# Shaping an antibody against a KaiB domain-containing protein from Agreia

Target sequence: MTETSTPRSAELTLLVAGESSATRSARATLDTLIGDGLAEASHVRVIDILQQPDYALRYRVYFTPSLIVETSTATTTIVGDLHELDEVRSLLAAA

Starting antibody Fv: VH: QVQLQESGPGLVKPSETLSLTCTVSGFSVNKHDNHWVRQAPGKGLEWLGVIFLDGDTKYNTPFTSRLTISVDTSKNQFSLKLSSVTAADTAVYYCAREIALAFDHWGQGTLVTVSS VL: EIVLTQSPDFQSVTPKEKVTITCRASQSVYEELHWYQQKPDQSPKLLIKHATTLLSGIPSRFSGSGSGTDFTLTINSLEAEDAATYYCQQSYSLPFTFGQGTKLEIK

In silico complex, binder last:
């Protein structure tokens, strides 16, 4: 599906290192955002840097899990389990 | 309304420094990673390097001794300097913006000819 | 460095036919493979990102598939305006690299 011209679609990349409770919490937050329509599933990626280690260098990640939020205007990195949904929602709001 | 535009001299003498500037609009230059790519006439695309949103840089291996990429946030610009040029550096030079590891917007490109 | 090899280098194609262009990576790039279209005297235009995701405004006749080392760009019903050179590009590992290009012409 092609991307729309509407700036509400962000690219979300969650970097993880294997399994952990923080990673499970972060994945659950992403699922909630997709279910709520704040993120499009085709623009969400979850990447395990233990399996794909060059991503850690590409995104220059020091801690996992980390969510990289890329909009037309900015790139922001949120470190941790993403339990603070309001912080993530605020970054996804166009206005 | 995202736009990138390259500018700089189109003719550079051998052994001198090629200097280009990319002026961006529709986004702030320090809010995304930005790249330089070139294309020799009739040839394919060659990645030169990146300036990350925090100002750090990474260059393609053949260019590490000759290439400097820099940013001027007050002018919303990033720049390329390539020293000690030869005819092999004749190319169209593009600036490009990265989102999620892909180049979603490119400048128009500017031809730089290296000739005596 | 990861080498991307496209096939074919050149193809002359009848309008309305299906076109398939392949890109093979020298090692796995997972899904970090992107496709660009470049028309003469123009800058490249991103068509598909992350192997399969079509960019906004790109006609639905374009599609991408594959993962790992083998990738395909498909144009299901070629239009005259699709005559261009197509490049794949990997972004899994620095340095980013491009395929050598596939030039499509209309018969």
């Amino acid at each position: 599906m092609t991307e729309t011209s509407t700036p509400r679609s962000a690219e979300l990349t969650l970097l993880v290192a294997g399994e952990s409770s923080a990673t499970r919490s972060a994945r659950a937050t992403l699922d909630t955002l997709i279910g709520d329509g704040l993120a499009e599933a085709s623009h969400v990626r979850v990447i395990d840097i233990l399996q794909q280690p060059d991503y850690a260098l590409r995104y220059r990640v020091y801690f996992t899990p980390s969510l990289i939020v890329e909009t037309s205007t900015a790139t922001t990195t949120i470190v941790g389990d993403l339990h603070e949904l309001d912080e993530v929602r605020s970054l996804l709001a166009a206005a | 309304q995202v736009q990138l535009q390259e500018s700089g001299p189109g003719l550079v003498k051998p052994s001198e420094t090629l200097s280009l500037t990319c002026t961006v609009s529709g986004f702030s230059v320090n809010k995304h990673d930005n790249h330089w790519v070139r294309q020799a006439p009739g040839k394919g695309l060659e990645w030169l390097g990146v300036i990350f949103l925090d100002g750090d840089t990474k260059y393609n291996t053949p260019f590490t001794s000759r290439l400097t990429i820099s940013v001027d946030t007050s002018k919303n610009q990033f720049s390329l300097k390539l020293s000690s040029v030869t005819a092999a550096d004749t190319a169209v030079y593009y600036c490009a913006r990265e989102i999620a590891l892909a180049f979603d917007h490119w400048g128009q490109g500017t031809l730089v000819t290296v000739s005596s | 460095e990861i080498v991307l090899t496209q096939s074919p280098d050149f193809q002359s194609v009848t309008p309305k036919e299906k076109v398939t262009i392949t890109c093979r990576a020298s090692q796995s790039v997972y899904e970090e493979l992107h496709w660009y279209q470049q028309k003469p005297d123009q800058s490249p235009k991103l068509l598909i990102k992350h192997a399969t995701t079509l960019l906004s405004g790109i006609p639905s006749r374009f599609s991408g598939s594959g993962s790992g080392t083998d990738f395909t760009l498909t144009i299901n019903s070629l239009e005259a305006e699709d005559a261009a050179t197509y490049y794949c590009q990997q972004s899994y590992s620095l340095p980013f690299t491009f395929g050598q290009g596939t030039k499509l012409e209309i018969k």

The site spans the target's helical Asp54, Tyr55, Arg58 and Tyr59, the adjoining loop residue Arg60, strand residues Glu11 and Arg45, and the stretch from Glu70 to Thr75.

H: and L: mark the antibody's heavy and light chains, each numbered sequentially; unprefixed residues belong to the target. Each mutant is compared with the baseline, the best design so far. All structures and effects on binding here are computed predictions, not laboratory measurements.

## H:K31Q and H:H32L

Is it true that H:K31Q with H:H32L would leave binding unaffected? No, predicted binding drops, so the baseline stays.

Both new CDR-H1 residues still touch Ala74. However, leucine cannot supply the hydrogen bond from H:His32 to the Thr71 backbone, and position 31 loses part of its hydrogen bonding to Thr75. Packing alone seems insufficient here.

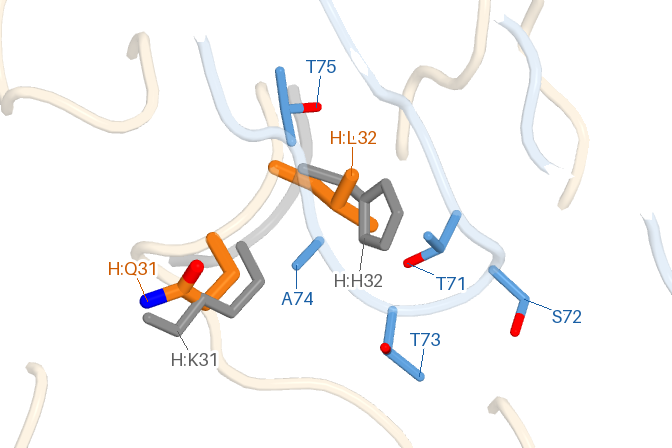
H:H32L and H:K31Q beside Thr71 to Thr75, with old side chains gray, new ones orange and target residues blue. In every panel, a dashed line is a polar contact in that particular model; the text follows the consensus of the predictions, so the two can differ.

## H:L53W and L:E32M

How would binding shift with H:L53W and L:E32M? It is predicted to weaken sharply, and neither change is kept.

In the baseline, H:Leu53 of CDR-H2 rests on Thr75, while L:Glu32 of CDR-L1 forms a salt bridge with Arg45 and a hydrogen bond with Tyr55. The mutant cannot be placed reliably on the target, so its contacts are unknown. Tryptophan's bulk or methionine's lack of charge could be responsible.

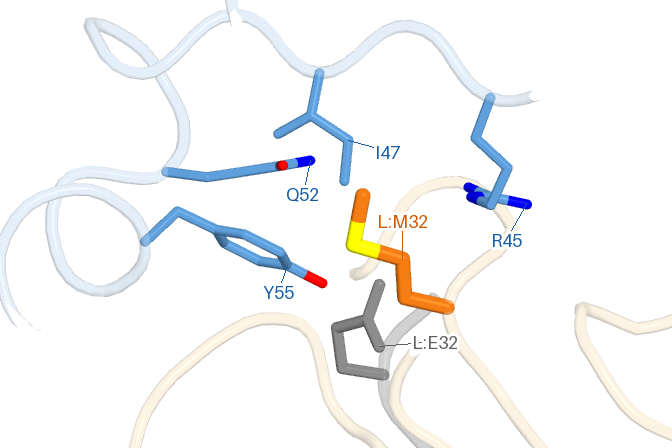
L:E32M near Arg45, Ile47, Gln52 and Tyr55.

## H:F52Y and L:L94Y

Does H:F52Y with L:L94Y strengthen or weaken the complex? It strengthens the modelled complex, and both changes enter the baseline.

Like their predecessors, H:Tyr52 in CDR-H2 lies against Arg60 and L:Tyr94 in CDR-L3 against Arg58. Tyrosine offers arginine a flat ring and a polar hydroxyl, but the contacts do not explain the gain: the H:Asp56 salt bridge to Arg60 and the L:Tyr92 contact with Gln52 actually disappear.

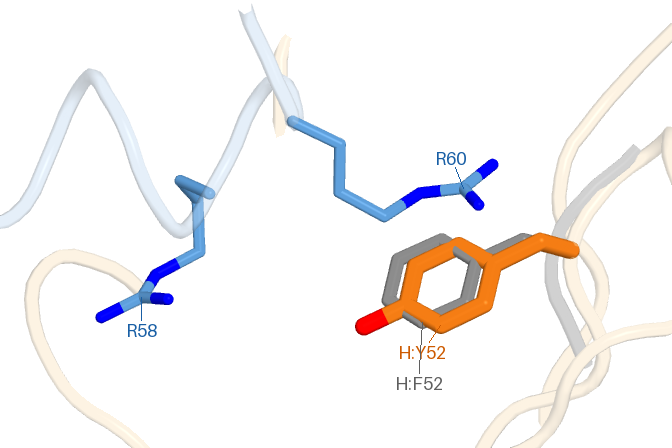
H:F52Y beside Arg58 and Arg60.

## H:D56I and L:T53R

Do H:D56I and L:T53R make a better, worse or equivalent binder? A roughly equivalent one is predicted, so the baseline stands.

Heavy position 56 only grazes Arg60 with either side chain. In CDR-L2, L:Thr53 hardly reaches Ser42 and His43, whereas arginine forms a salt bridge with Glu11 and a hydrogen bond with His43. These added contacts bring no net benefit in this pairing.

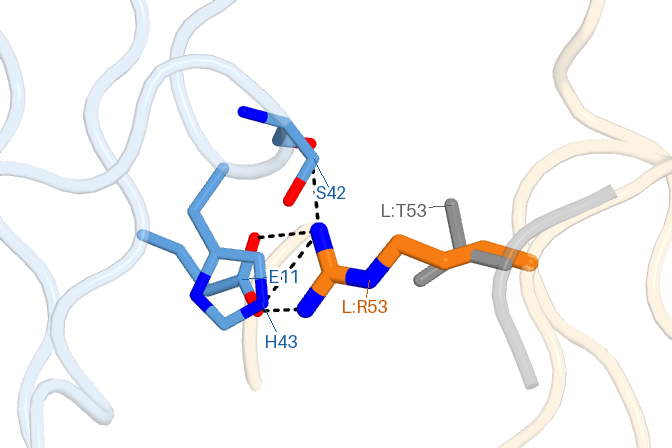
L:T53R with Glu11, Ser42 and His43.

## H:H32F and H:L101P

Is it true that binding would be unaffected by H:H32F and H:L101P? No, it is expected to fall, and the pair is discarded.

H:Phe32 lies along Ser72 to Ala74 but lacks histidine's hydrogen bond to Thr71, as leucine does. In CDR-H3, H:Pro101 keeps contact with Arg58 but gives up Tyr55 and Tyr59, probably because its compact ring lacks leucine's reach. Either loss could matter.

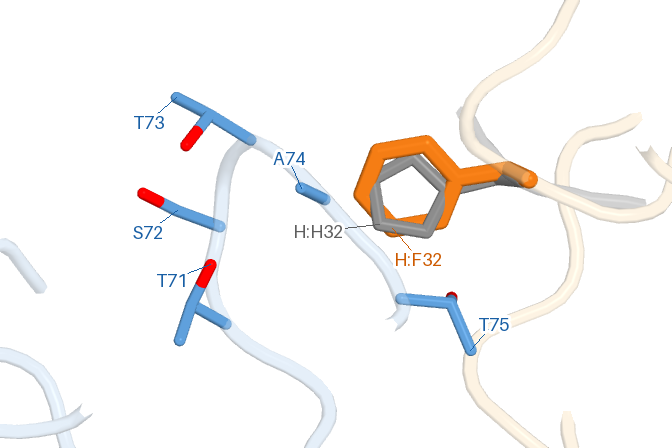
H:H32F along Thr71 to Thr75.

## H:I99R and L:S93A

How would binding respond to H:I99R and L:S93A? It would likely weaken, according to the prediction, so the baseline is retained.

H:Ile99 in CDR-H3 touches Glu11; arginine instead hydrogen-bonds to the backbones of Ser9, Glu70 and Thr71. Meanwhile H:His32 loses its own bond to Thr71, suggesting competition for that backbone. Light position 93 makes only marginal contact before and after.

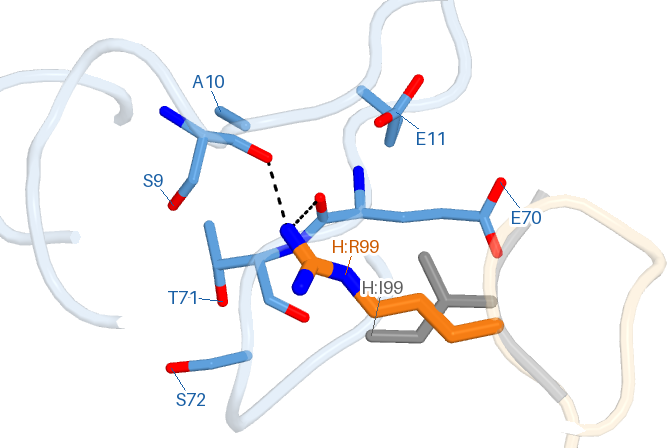
H:I99R among Ser9, Glu11, Glu70 and Thr71.

## H:D54W and H:A100Y

Does H:D54W with H:A100Y strengthen or weaken the complex? It greatly weakens the predicted complex, and both changes are dropped.

In the baseline, H:Asp54 of CDR-H2 pairs with Arg60, and H:Ala100 of CDR-H3 sits against Glu11 while its backbone bonds to Glu70. No dependable arrangement emerges for the mutant. Tryptophan removes a complementary charge, and tyrosine may not fit where alanine does.

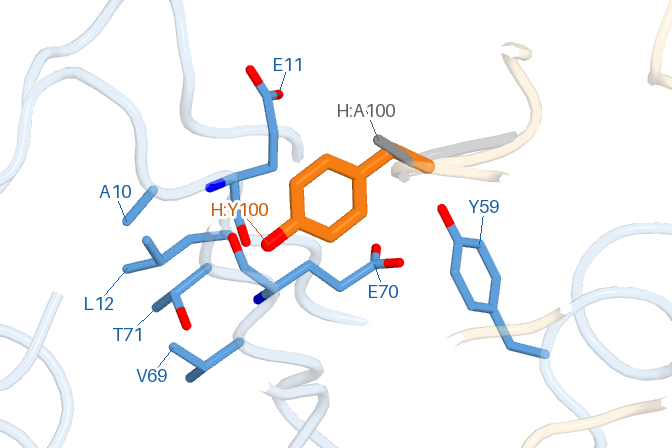
H:A100Y, overlaid on the baseline's pose, near Glu11, Tyr59 and Glu70.

## L:T53R and L:Y92T

Is the binder better, worse or equivalent with L:T53R and L:Y92T? It is predicted to be better and becomes the baseline.

L:Arg53 again reaches Glu11, which threonine does not, and bonds to the Ser42 backbone. In CDR-L3, the smaller L:Thr92 still touches Asp54 but sheds the Tyr55 contact and hydrogen bonds to Asp54 and Arg58. Elsewhere, L:Tyr30 gains a hydrogen bond to Asp54 and H:Glu98 pairs with Arg58.

Since L:T53R gives no gain alongside H:D56I, the smaller residue at 92 may help its neighbours settle, though neither change is tested alone.

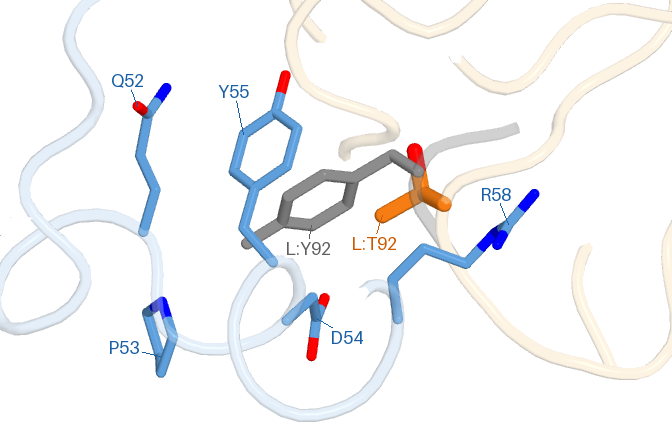
L:Y92T beside Asp54, Tyr55 and Arg58.

## H:Y52R and L:H50Y

Is it true that H:Y52R and L:H50Y would make no difference? No, computed binding falls steeply, and the baseline holds.

Where H:Tyr52 rests on Arg60, arginine brings positive charge close to it, a plausible source of repulsion despite a new bond to the Arg58 backbone. In CDR-L2, L:Tyr50 keeps histidine's contact with Arg45 and adds a hydrogen bond. Elsewhere, H:Glu98 loses its salt bridge and H:Leu101 leaves Tyr59.

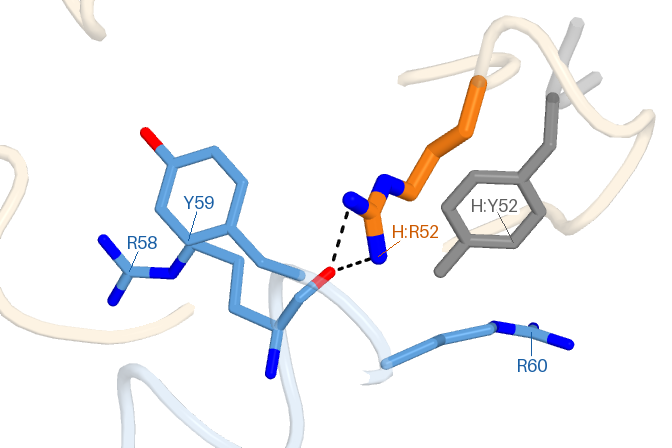
H:Y52R near Arg58, Tyr59 and Arg60.

## H:R97L and H:A100S

How would binding shift if the antibody took on H:R97L and H:A100S? It is expected to strengthen, and both CDR-H3 changes are carried forward.

H:Leu97 gives up arginine's bond to the Ser72 backbone and has no lasting target contact, while H:Ser100 keeps alanine's contacts with Glu11 and Glu70. H:Phe27 now meets Thr73 and H:His32 meets Ser72. The benefit may thus be indirect, through a closer fit of CDR-H1, even though H:Asp104 approaches the like-charged Glu11.

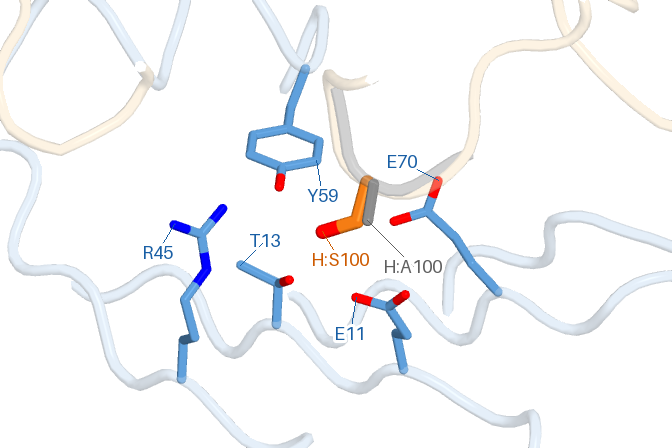
H:A100S among Glu11, Arg45, Tyr59 and Glu70.

## H:L53V and H:S100A

Does H:L53V with H:S100A strengthen or weaken the complex? It weakens it in the prediction, so leucine and serine stay.

The shorter H:Val53 no longer holds contact with Thr75, and L:Tyr30 loses a bond to the Asp54 backbone. Alanine at 100 makes the same contacts as serine. Lost reach at 53 is a reasonable explanation, but a role for the serine hydroxyl cannot be excluded.

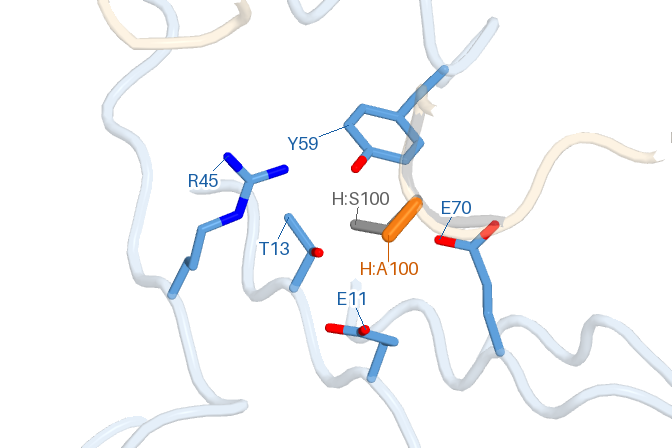
H:S100A near Glu11, Thr13 and Glu70.

## H:L101G and L:E32Y

Would H:L101G and L:E32Y give a better, worse or equivalent binder? A much worse one is predicted, and it is set aside.

With no side chain, H:Gly101 abandons Tyr55 and Tyr59 and merely brushes Arg58. L:Tyr32 touches Ile47 and Tyr55 and bonds to Gln52, but forfeits glutamate's salt bridge to Arg45 and hydrogen bond to Tyr55. The new ring apparently cannot offset the combined losses.

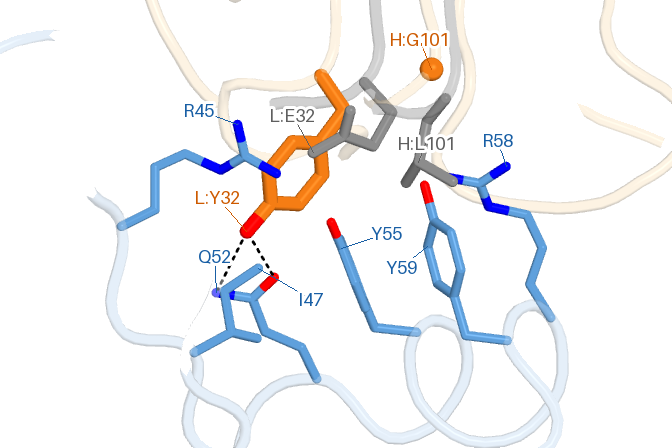
L:E32Y and H:L101G around Arg45, Tyr55, Arg58 and Tyr59.

## H:Y52F and L:F96Y

Is it true that H:Y52F with L:F96Y would leave binding unaffected? Yes, predicted binding is essentially unchanged, and the baseline remains.

Heavy position 52 still lies against Arg60, and light position 96, in CDR-L3, against Arg58. Arg58 trades its salt bridge with H:Glu98 for a bond to the L:Thr92 backbone. The rings seem to matter more than their hydroxyls, although opposing effects could cancel.

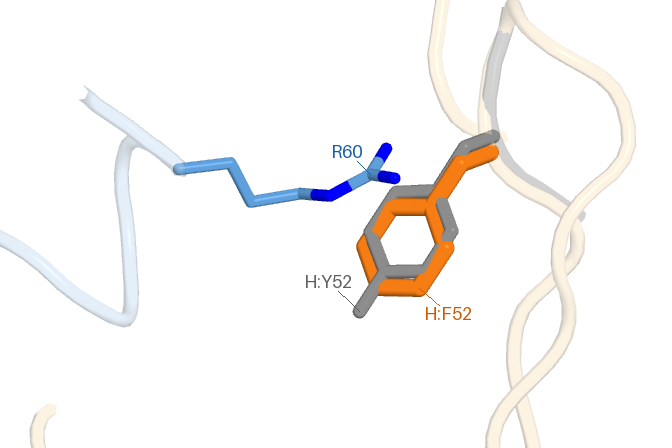
H:Y52F beside Arg60.

## H:S100H and L:E31Y

How would binding move with H:S100H and L:E31Y? It is computed to weaken severely, so neither is adopted.

H:Ser100 sits against Glu11 and bonds to Glu70 through its backbone, whereas L:Glu31 in CDR-L1 only skims Tyr55. The mutant's placement is too uncertain to read contacts from. As with tyrosine, a rigid ring at 100 may crowd the site, though the light-chain change could contribute.

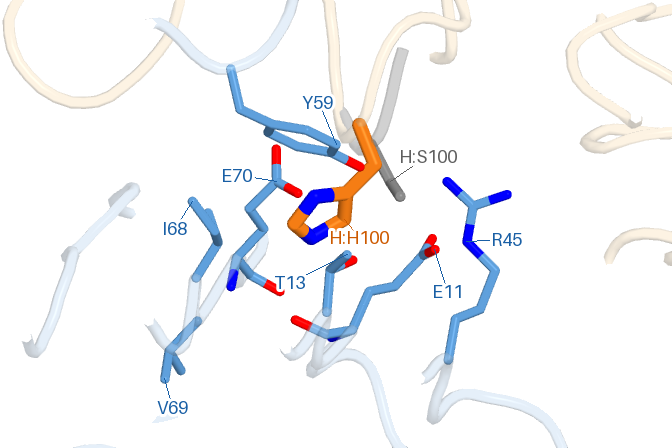
H:S100H, superimposed on the baseline's pose, near Glu11, Arg45, Tyr59 and Glu70.

## H:S100R and L:H50E

Does H:S100R with L:H50E strengthen or weaken the complex? It weakens the modelled complex, leaving the baseline in place.

Flexible H:Arg100 retains serine's contacts and adds a salt bridge to Glu11, but lies close to the positive Arg45. L:Glu50 replaces histidine's packing on Arg45 with a salt bridge, but approaches the negative Glu11. With opposite target charges so close together, each attraction probably comes with a repulsion.

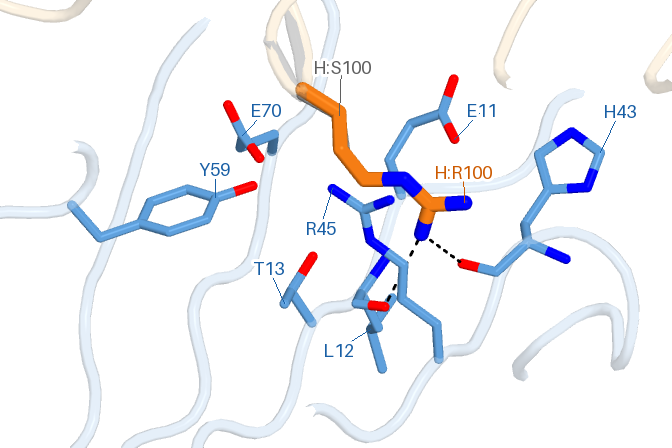
H:S100R among Glu11, His43, Arg45 and Glu70.

## Which design comes out best?

The mutant that introduces H:R97L and H:A100S is best overall, with far better predicted binding than the start. It also carries H:F52Y, L:L94Y, L:T53R and L:Y92T, and its interface is modelled with confidence.

Final sequence: VH: QVQLQESGPGLVKPSETLSLTCTVSGFSVNKHDNHWVRQAPGKGLEWLGVIYLDGDTKYNTPFTSRLTISVDTSKNQFSLKLSSVTAADTAVYYCALEISLAFDHWGQGTLVTVSS VL: EIVLTQSPDFQSVTPKEKVTITCRASQSVYEELHWYQQKPDQSPKLLIKHATRLLSGIPSRFSGSGSGTDFTLTINSLEAEDAATYYCQQSTSYPFTFGQGTKLEIK

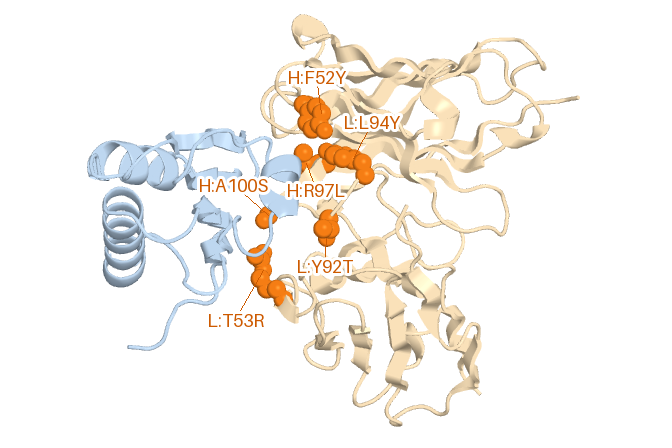
The whole final complex, with the target pale blue, the binder pale orange and side chains that differ from the start as orange spheres.

## What does this target want from a binder?

Because changes come in pairs, individual preferences are inferences. The predictions favor aromatic rings against the target's arginines: heavy position 52 on Arg60, and light positions 94 and 96 on Arg58. They also favor matched charges, with H:Asp54 at Arg60, H:Glu98 at Arg58, L:Glu32 at Arg45, and L:Lys49 and L:Arg53 at Glu11.

Leucine suits heavy position 101, against Tyr55 and Tyr59, and heavy position 53, against Thr75. H:His32 combines packing with hydrogen bonding along Thr71 to Thr75. Heavy position 100 fares best small, and the preferred design has leucine at heavy 97 and threonine at light 92.

The predictions disfavor large residues at heavy 100, positive charge at heavy 52, nonpolar replacements for H:His32 and loss of the acid at light 32. Shortening H:Leu53 or H:Leu101 also looks costly, as does adding a salt bridge that brings like charges together.